Substitutions in a minibinder against a Dps family bacterioferretin

The site on this target, a Dps family bacterioferretin from Rhodoferax antarcticus, posed a problem of mixed chemistry. Its mostly helical surface set leucine, isoleucine and valine among charged and polar side chains, so a binder had to cover nonpolar patches while accommodating their polar neighbors. The starting binder had 64 residues, with two helices joined by a loop.

Target sequence: MTSRSAHIQFTTAIERVPTIPGMSHWPMDGSASQHEVLGTLNDAMANAIVCLLRYRSHHFLARSARSYAAAWDFLDHSNNQQGHADLIAEQIVLLGGQPDFTPDKLLQQCRAEHTNDPTVTDMLSENLIAAHLLVDDYRQFIVFLRDAYPTTRRMLESILEVEQAHVVELAQLLQVESACAWPLRRGHESH

Starting binder: MSEEELKRQEERLGKDLEVLRALASSESYKGSPAAEELEQAIELLARLKERAKQSREEARRRRR

The predicted pose of the binder on its target:
């Protein structure tokens, strides 16, 4: 995997393994160009659609596994991602760009590796990792915008707040689901 | 759950931990409101990985 020239991108987890960023990655005195902002917004929008599809798929798989709490949480997250994609698309149009829903754009945001026959624990772990990476992506994008795009920044901050809540919810579900799948107590417990 | 399934779970959790630990070390994630949650996720996955390892070793002993 080659490194990307632009630091702020919504990519796979493999691409997200930390680099040591220099301050040259973020303009100290300049603002992001409109071209750069539109490109990053389209990346974020495509990522939201990919996450929507992943959560929707996981919703049905979790229902099949009778893990209903996880299934409903995945459906809620899928619906949230659709709303996020719509908010981002509105900002793209407002800034004079064109939302890019083409399949090629979506494929750029897909993970390079796919797990066949995931368990609900696998799904929760994958989604928890993705949620943390997404929080990092939105935080970096907000910093990148600085004060030059206040309406766009406020929209991204609202998405970030939702994604931070997703992190907590997914971690709680993973704790519960793993307790049901594996014995919690071993050794000398009195009960 | 079979010894092979438990081994695959252990390996997947190891890869997941690698990603989360790399994120926790990144300068961009320091100061994140989710940083405490990230540490908790790392602890959770580490416990799950250890339990999968212990369950696999127990299954191996039962086979003789």
């Amino acid at each position: 995997m080659t490194s990307r020239s632009a630091h702020i991108q919504f990519t796979t987890a493999i691409e997200r393994v930390p680099t040591i960023p220099g301050m040259s990655h973020w303009p100290m005195d300049g603002s992001a160009s409109q071209h750069e902002v539109l490109g990053t917004l389209n990346d974020a929008m495509a990522n939201a659609i990919v996450c929507l599809l992943r959560y929707r798929s996981h919703h049905f798989l979790a229902r099949s596994a009778r893990s209903y709490a996880a299934a409903w949480d995945f459906l809620d997250h899928s619906n949230n991602q659709q709303g996020h994609a719509d908010l981002i698309a509105e900002q793209i149009v407002l800034l004079g760009g064109q939302p890019d829903f083409t399949p090629d754009k979506l494929l750029q945001q897909c993970r390079a590796e796919h797990t066949n026959d995931p368990t609900v624990t696998d799904m929760l772990s994958e989604n928890l990792i993705a949620a943390h990476l997404l929080v990092d992506d939105y935080r970096q994008f907000i910093v990148f915008l600085r004060d030059a795009y206040p309406t766009t920044r406020r929209m991204l901050e609202s998405i970030l707040e939702v994604e931070q809540a997703h992190v907590v919810e997914l971690a709680q579900l993973l704790q519960v689901e793993s307790a049901c799948a594996w014995p919690l107590r071993r050794g000398h417990e009195s009960h | 759950m079979s010894e092979e399934e438990l081994k695959r779970q252990e390996e997947r959790l190891g890869k997941d931990l690698e990603v989360l630990r790399a994120l926790a070390s990144s300068e961009s994630y320091k100061g994140s409101p989710a940083a405490e949650e990230l540490e908790q996720a790392i602890e959770l996955l580490a416990r799950l990985k250890e339990r999968a390892k212990q369950s696999r070793e127990e299954a191996r002993r039962r086979r003789r």

All structures and outcomes here came from computation, and none from an assay. Each variant was made from and compared with the template, meaning the best design up to that point. Substitutions always refer to binder positions.

1. A41K replaced a small helix 2 residue that rested against target L128 with a long, charged one. Predicted affinity fell sharply, and the template was kept. The variant could not be placed reliably on the target, so the lysine's contacts were unknown. It probably lacked room, and burying its charge beside a leucine would also have been costly.

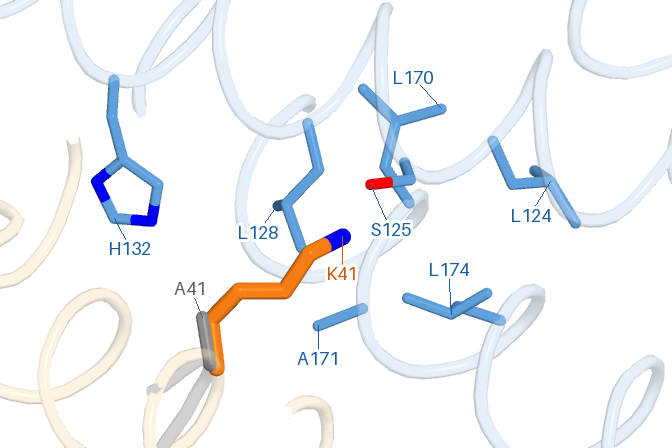
A41K is overlaid on the template's pose near target L124, L128, H132 and L174, with the old side chain gray, the new one orange and target residues blue. In every panel, a dashed line is a polar contact in that particular model; the discussion ignores those that don't recur across predictions.

2. L44W and R51W put two tryptophans on helix 2, where L44 had touched target L174 and Q175, and R51 had lain against target W182 and L184. The variant was a poorer predicted binder and was set aside. No dependable binding arrangement emerged. The large rings may have kept the helix from seating, though either one could have been responsible.

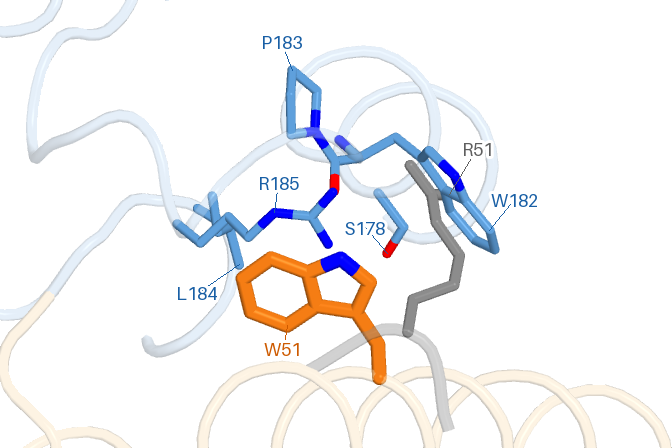
R51W is shown with target S178, W182, L184 and R185.

3. Q9Y and L38V were made together. In helix 1, Q9 had contacted and hydrogen bonded to target W182, while L38 in helix 2 had leaned on target H132. The pair was expected to reduce affinity greatly and was not adopted. The binder's position became uncertain. Valine is shorter than leucine and less suited to a helix, but this variant could not separate those effects from the added bulk of tyrosine.

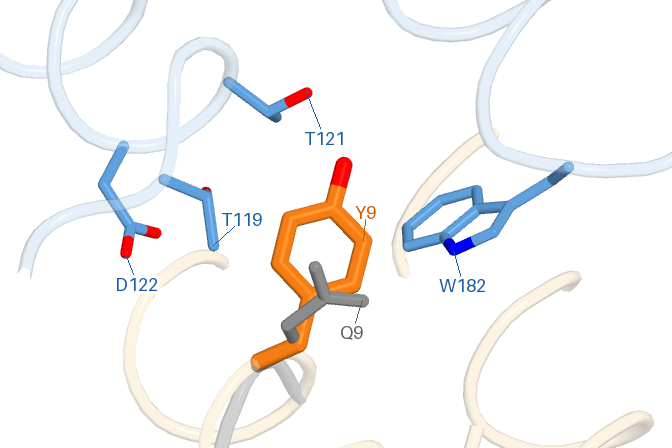
Q9Y is overlaid on the template's pose beside target T121, D122 and W182.

4. A22T in helix 1 and S26L in the loop changed residues that had no persistent contact with the target. Predicted affinity was essentially unchanged, and the template stayed. T22 reached target I14, and L26 grazed target V17 and D136. These new contacts were apparently too peripheral to matter much.

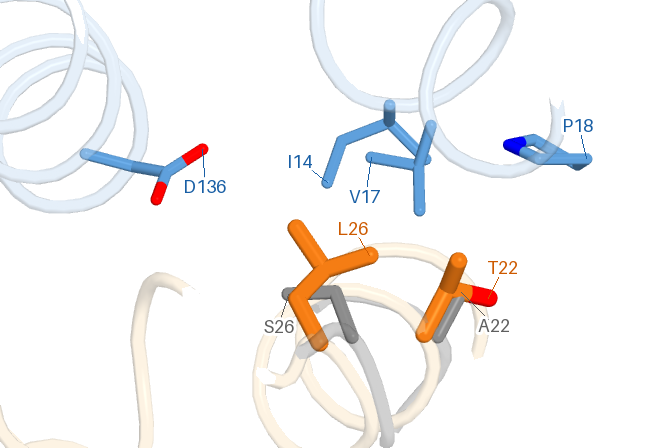
A22T and S26L are shown with target I14, V17, P18 and D136.

5. D16Q exchanged an acid for a longer, neutral amide in helix 1. D16 had hydrogen bonded to target S125 and lain against target I129. The variant was predicted to bind much more tightly and became the template. Q16 kept both interactions, and binder Q9 gained a hydrogen bond to target D122. With the local contacts so similar, charge was a likely explanation: glutamine could serve S125 without holding a carboxylate against nonpolar I129 and near the target's acidic E126.

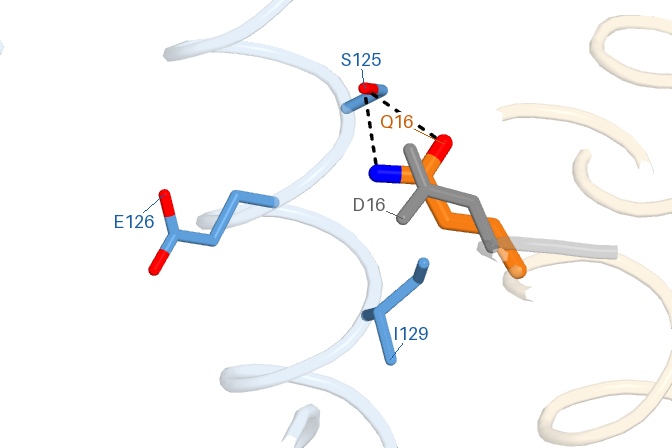
D16Q is shown with target S125, E126 and I129.

6. Q16D and L38V restored the aspartate beside target S125 and I129 and shortened the leucine that touched target H132. A steep fall in predicted affinity followed, and the Q16 template was retained. No trustworthy complex was obtained. The reversion would have surrendered the previous gain, but this sequence also differed from the starting binder only by L38V. Since that binder had a defined position on the target, the comparison implicated valine, which perhaps could not reach H132.

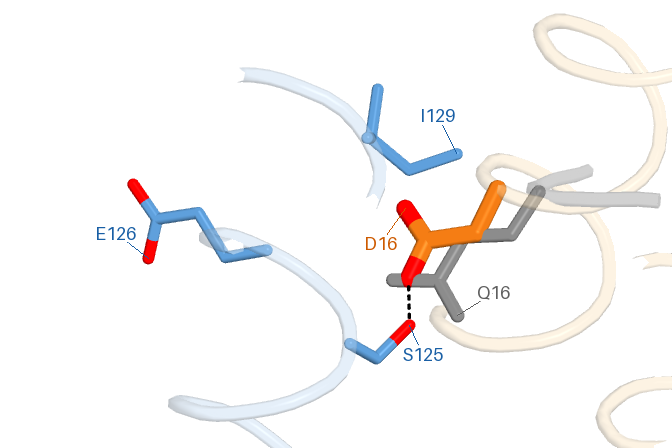
Q16D is shown with target S125, E126 and I129.

7. Q9N shortened by one carbon the helix 1 side chain that hydrogen bonded to target D122 and touched target W182. The variant was about as good a predicted binder as the template, which remained in place. N9 only brushed D122 and no longer met W182. Those interactions therefore seemed dispensable, and the bond to D122 was unlikely to explain the gain in variant 5.

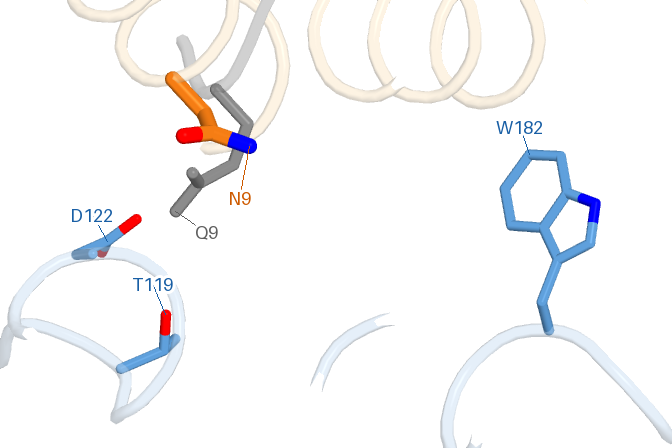
Q9N is shown with target T119, D122 and W182.

8. L48F and E58K both lay in helix 2, where L48 had contacted target L174 and S178, and E58 had only skimmed target R185. Together they were predicted to weaken binding severely, and neither was kept. F48 retained the leucine's partners and added target T121, while K58 made no lasting contact. In helix 1, Q9 and R12 lost their hydrogen bonds to target D122 and T115, respectively. The ring may have nudged that helix aside, although a positive charge near R185 could also have contributed.

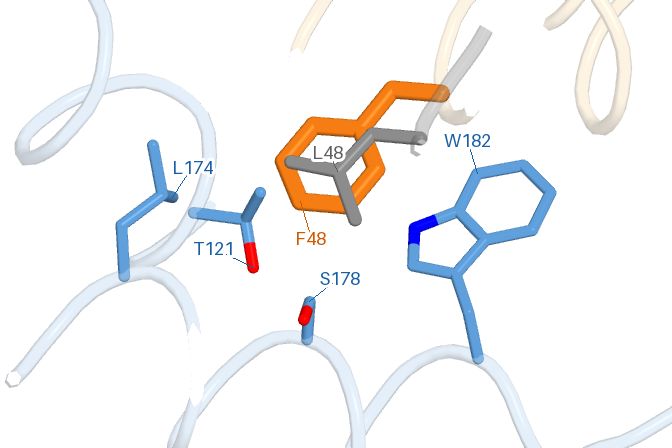
L48F is shown with target T121, L174, S178 and W182.

9. L23E and E37R added an acid to helix 1 and reversed a charge in helix 2. L23 had nestled against target H132, L133 and D136, and E37 had touched target V167. Predicted affinity dropped heavily, so the template stood. The modelling settled on no convincing placement. A glutamate beside nonpolar L133 and acidic D136 was a plausible cause, but the arginine's share was unknown.

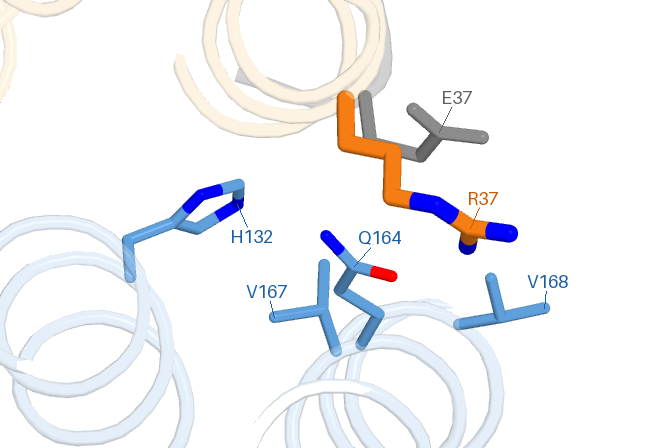
E37R is overlaid on the template's pose near target H132, Q164, V167 and V168.

10. S25K changed a helix 1 residue with no regular target partner, and L44I rearranged the branching of a side chain that met target L174 and Q175. The pair was expected to enhance affinity, and both substitutions entered the template. K25 stayed free of the target, and I44 kept the leucine's partners. Elsewhere, binder Y29 gained contact with target H132, and binder A34 with target V135 and V167, while R12 lost target T115 and L48 lost target L174. A subtle reseating of helix 2 could have explained the gain, but neither substitution was tested alone.

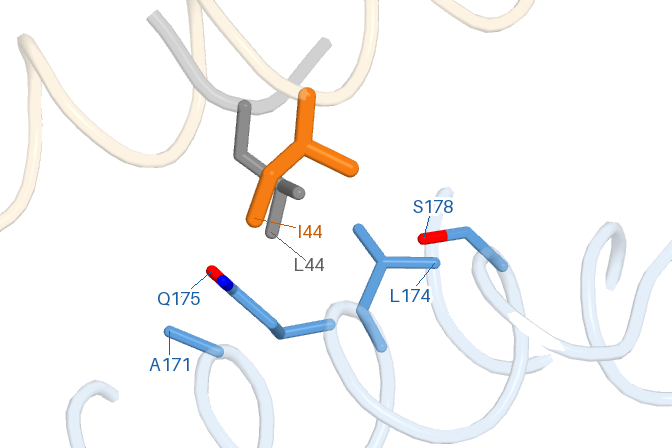
L44I is shown with target A171, L174, Q175 and S178.

11. Q16D and G31D introduced two aspartates. Q16 had hydrogen bonded to target S125 and touched both it and target I129, while G31 in the loop had made only glancing contact with target R139. The variant was a much poorer predicted binder and was dropped. D16 still met I129 but lacked the hydrogen bond, D31 formed no salt bridge with R139, and binder A34 lost target V135. The result agreed with the preference for glutamine in variant 5, although replacing the flexible loop glycine may have added to the cost.

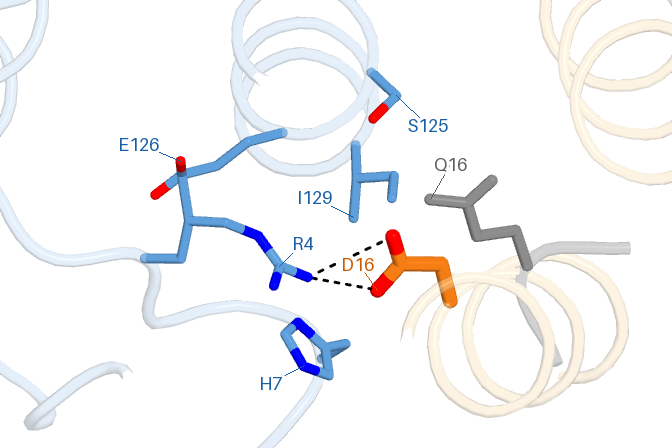
Q16D is shown with target R4, H7, S125, E126 and I129.

12. Y29F removed the hydroxyl from a loop tyrosine that hydrogen bonded to target H132 and lay against target H132, V135 and D136. Q40F put a ring on helix 2 where glutamine had just reached target Q175. Predicted affinity fell, and the template was unchanged. The binder shifted, leaving F29 with only D136, while F40 contacted target A171 and Q175. Binder P33 and A34 lost their hold on target Q164, V135 and V167. The hydroxyl may have helped position the loop, though F40 could also have driven the movement.

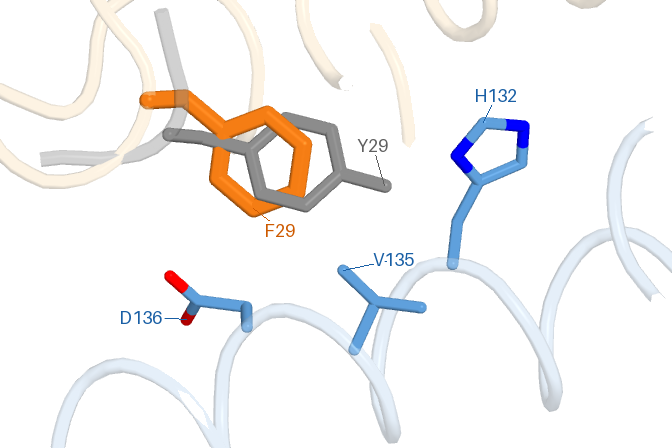
Y29F is shown with target H132, V135 and D136.

13. K25E reversed a charge that had no steady target partner, and A34D put an acid early in helix 2, where alanine had touched target V135 and V167. Predicted affinity held roughly level, and neither substitution was carried forward. E25 stayed unengaged. D34 kept V135, formed a salt bridge with target R139 and hydrogen bonded to target Q164. However, binder Y29 lost some of its packing and binder S32 lost R139, so the new polar bonds may merely have offset the contacts given up.

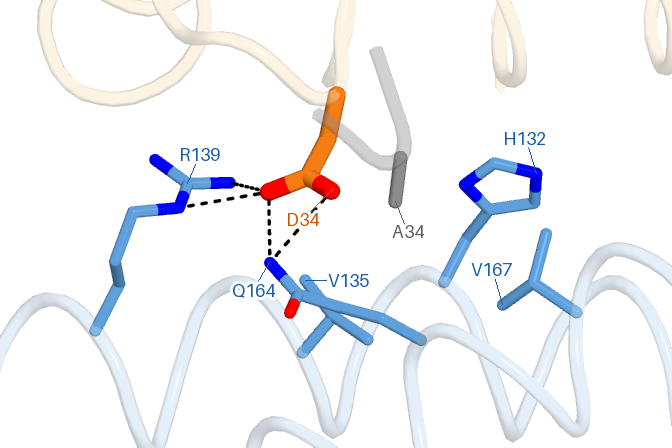
A34D is shown with target V135, R139, Q164 and V167.

14. Y29Q alone replaced the ring that covered target H132, V135 and D136, and hydrogen bonded to H132, with a flexible amide. The variant was predicted to bind far more weakly and was discarded. Q29 found no stable partner, and the binder moved. Its S28 and S32 lost target R139, its P33 lost target Q164, and its E27 came close to the like charge of target D136. Tyrosine thus appeared to anchor the whole loop, a role that hydrogen bonding capacity alone could not fill.

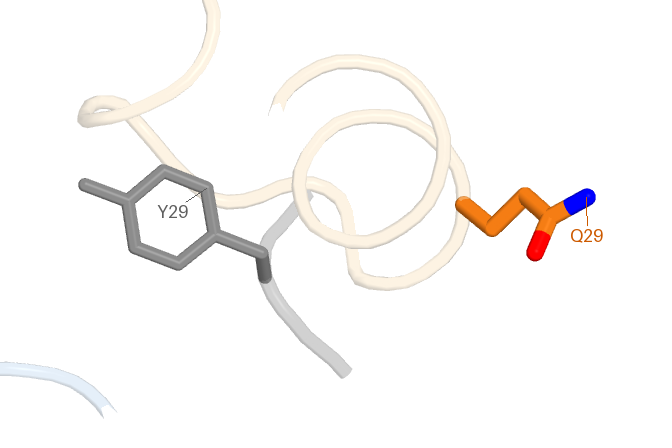
Y29Q is shown with the old binder overlaid on the new pose, with no target residue near enough to be drawn.

15. R12E reversed the helix 1 charge that formed a salt bridge with target D122, and L38V again shortened the side chain against target H132. The combination was expected to reduce affinity drastically, and the template was kept. Where the variant would sit could not be established. Repulsion between E12 and D122 was plausible, but every variant carrying V38 had lost a defined position, so the charge reversal could not be judged separately.

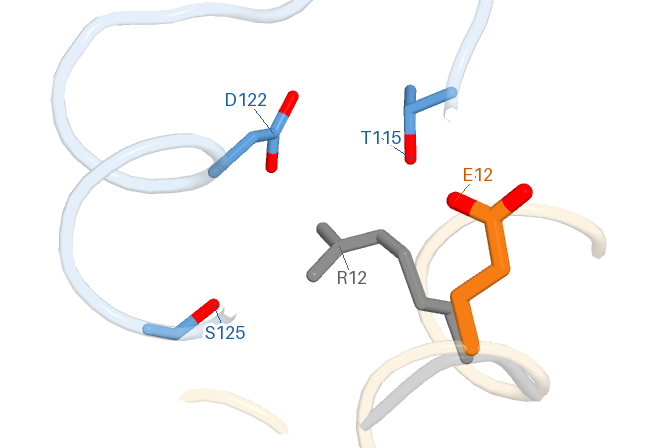
R12E is overlaid on the template's pose near target T115, D122 and S125.

16. L23I and A34G altered two nonpolar contacts. L23 had spanned target H132, L133 and D136, and A34 had met target V135 and V167. Predicted affinity fell a long way, and both substitutions were left behind. I23 retained only H132, G34 had no consistent contact, and binder Q16 lost its hydrogen bond to target S125. Isoleucine's branching probably fitted less well, while glycine removed a methyl group and may have loosened helix 2. Either could have dominated.

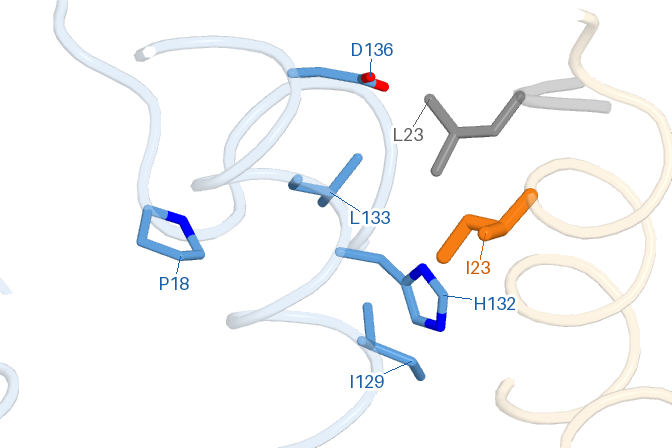
L23I is shown with target I129, H132, L133 and D136.

17. L20M and A41M placed a methionine on each helix. L20 had rested on target I129 and H132, and A41 had lightly touched target L128. The pair was predicted to weaken binding greatly and was not retained. Yet contacts increased: M20 added target L133, and M41 lay against target L128 and I129. The contacts alone did not explain the loss. Crowding was possible and would fit the earlier result with lysine at 41, but L20M remained a possible contributor.

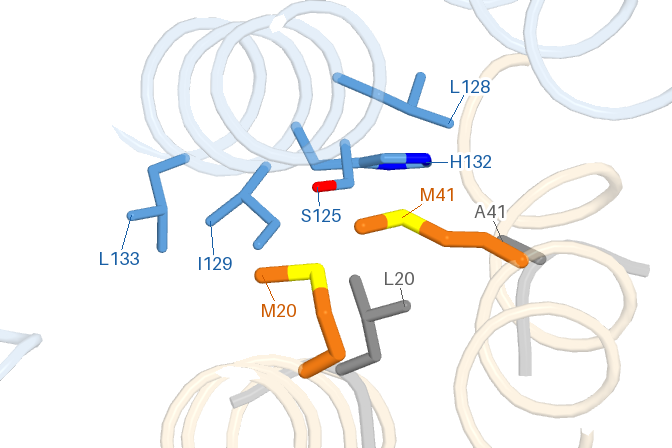
L20M and A41M are shown with target L128, I129, H132 and L133.

18. S28A removed a hydroxyl from the loop residue whose backbone hydrogen bonded to target R139. R51Q replaced a helix 2 arginine that touched target W182 and hydrogen bonded to the backbone of target S178. Predicted affinity rose, and the variant became the template. A28 preserved the backbone bond, which needed no serine side chain, and Q51 had no sustained target contact. Binder K15 gained a salt bridge with target E113. That bridge may have helped, but the local contacts offered no clear reason for the gain, and the two substitutions could not be credited separately.

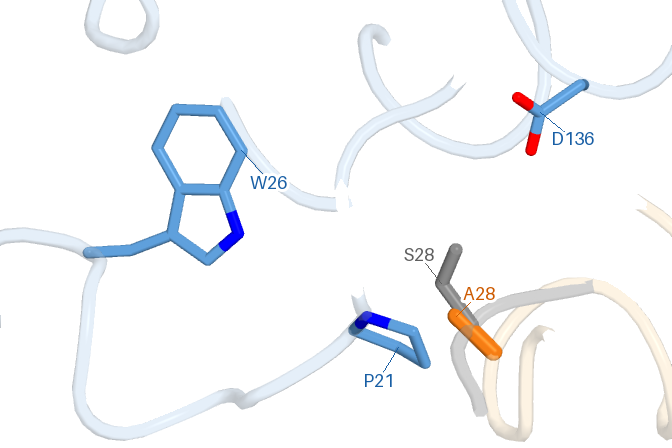
S28A is shown with target P21, W26 and D136.

The best design overall was variant 18, which carried D16Q, S25K, S28A, L44I and R51Q. It was predicted to bind much more tightly than the starting binder, and its interface was modelled with confidence.

Final binder: MSEEELKRQEERLGKQLEVLRALAKSEAYKGSPAAEELEQAIEILARLKEQAKQSREEARRRRR

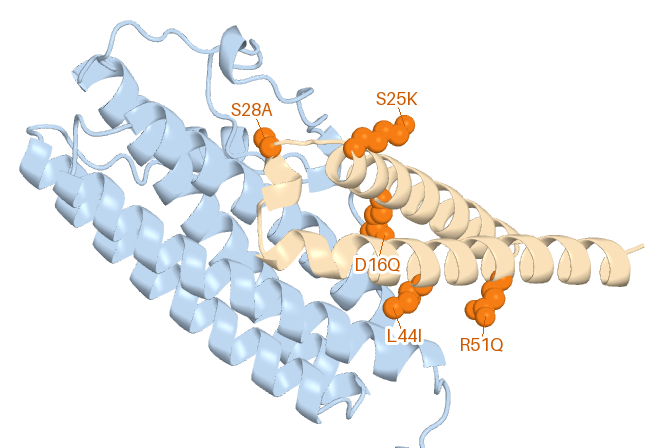
The whole final complex is shown with the target pale blue, the binder pale orange and the side chains that differ from the start as orange spheres.

For this target, the predictions favored a close nonpolar fit around I129, H132, L133 and V135, supplied by binder V19, L20, L23, Y29 and L38. The clearest preferences were for neutral glutamine over aspartate at binder position 16, beside target S125; tyrosine at 29, offering both a ring and a hydrogen bond to target H132; leucine over valine at 38; and a small residue at 41, facing target L128. Evidence from paired substitutions also favored leucine at 20, 23 and 48, and isoleucine at 44 against target L174 and Q175. Around this core, binder R12 and K15 paired with target D122 and E113, and the loop backbone at 28 held target R139.

Binder positions 9, 22, 25 and 26 appeared tolerant, and position 34 accepted aspartate where target R139 and Q164 could bond to it. The predictions argued against lysine at 41 and, less directly, against acids at 12 or 23, glycine at 34 and large aromatic residues along the binding face of helix 2. They favored side chains that preserved the seating of the helices and loop over those that merely touched more of the target.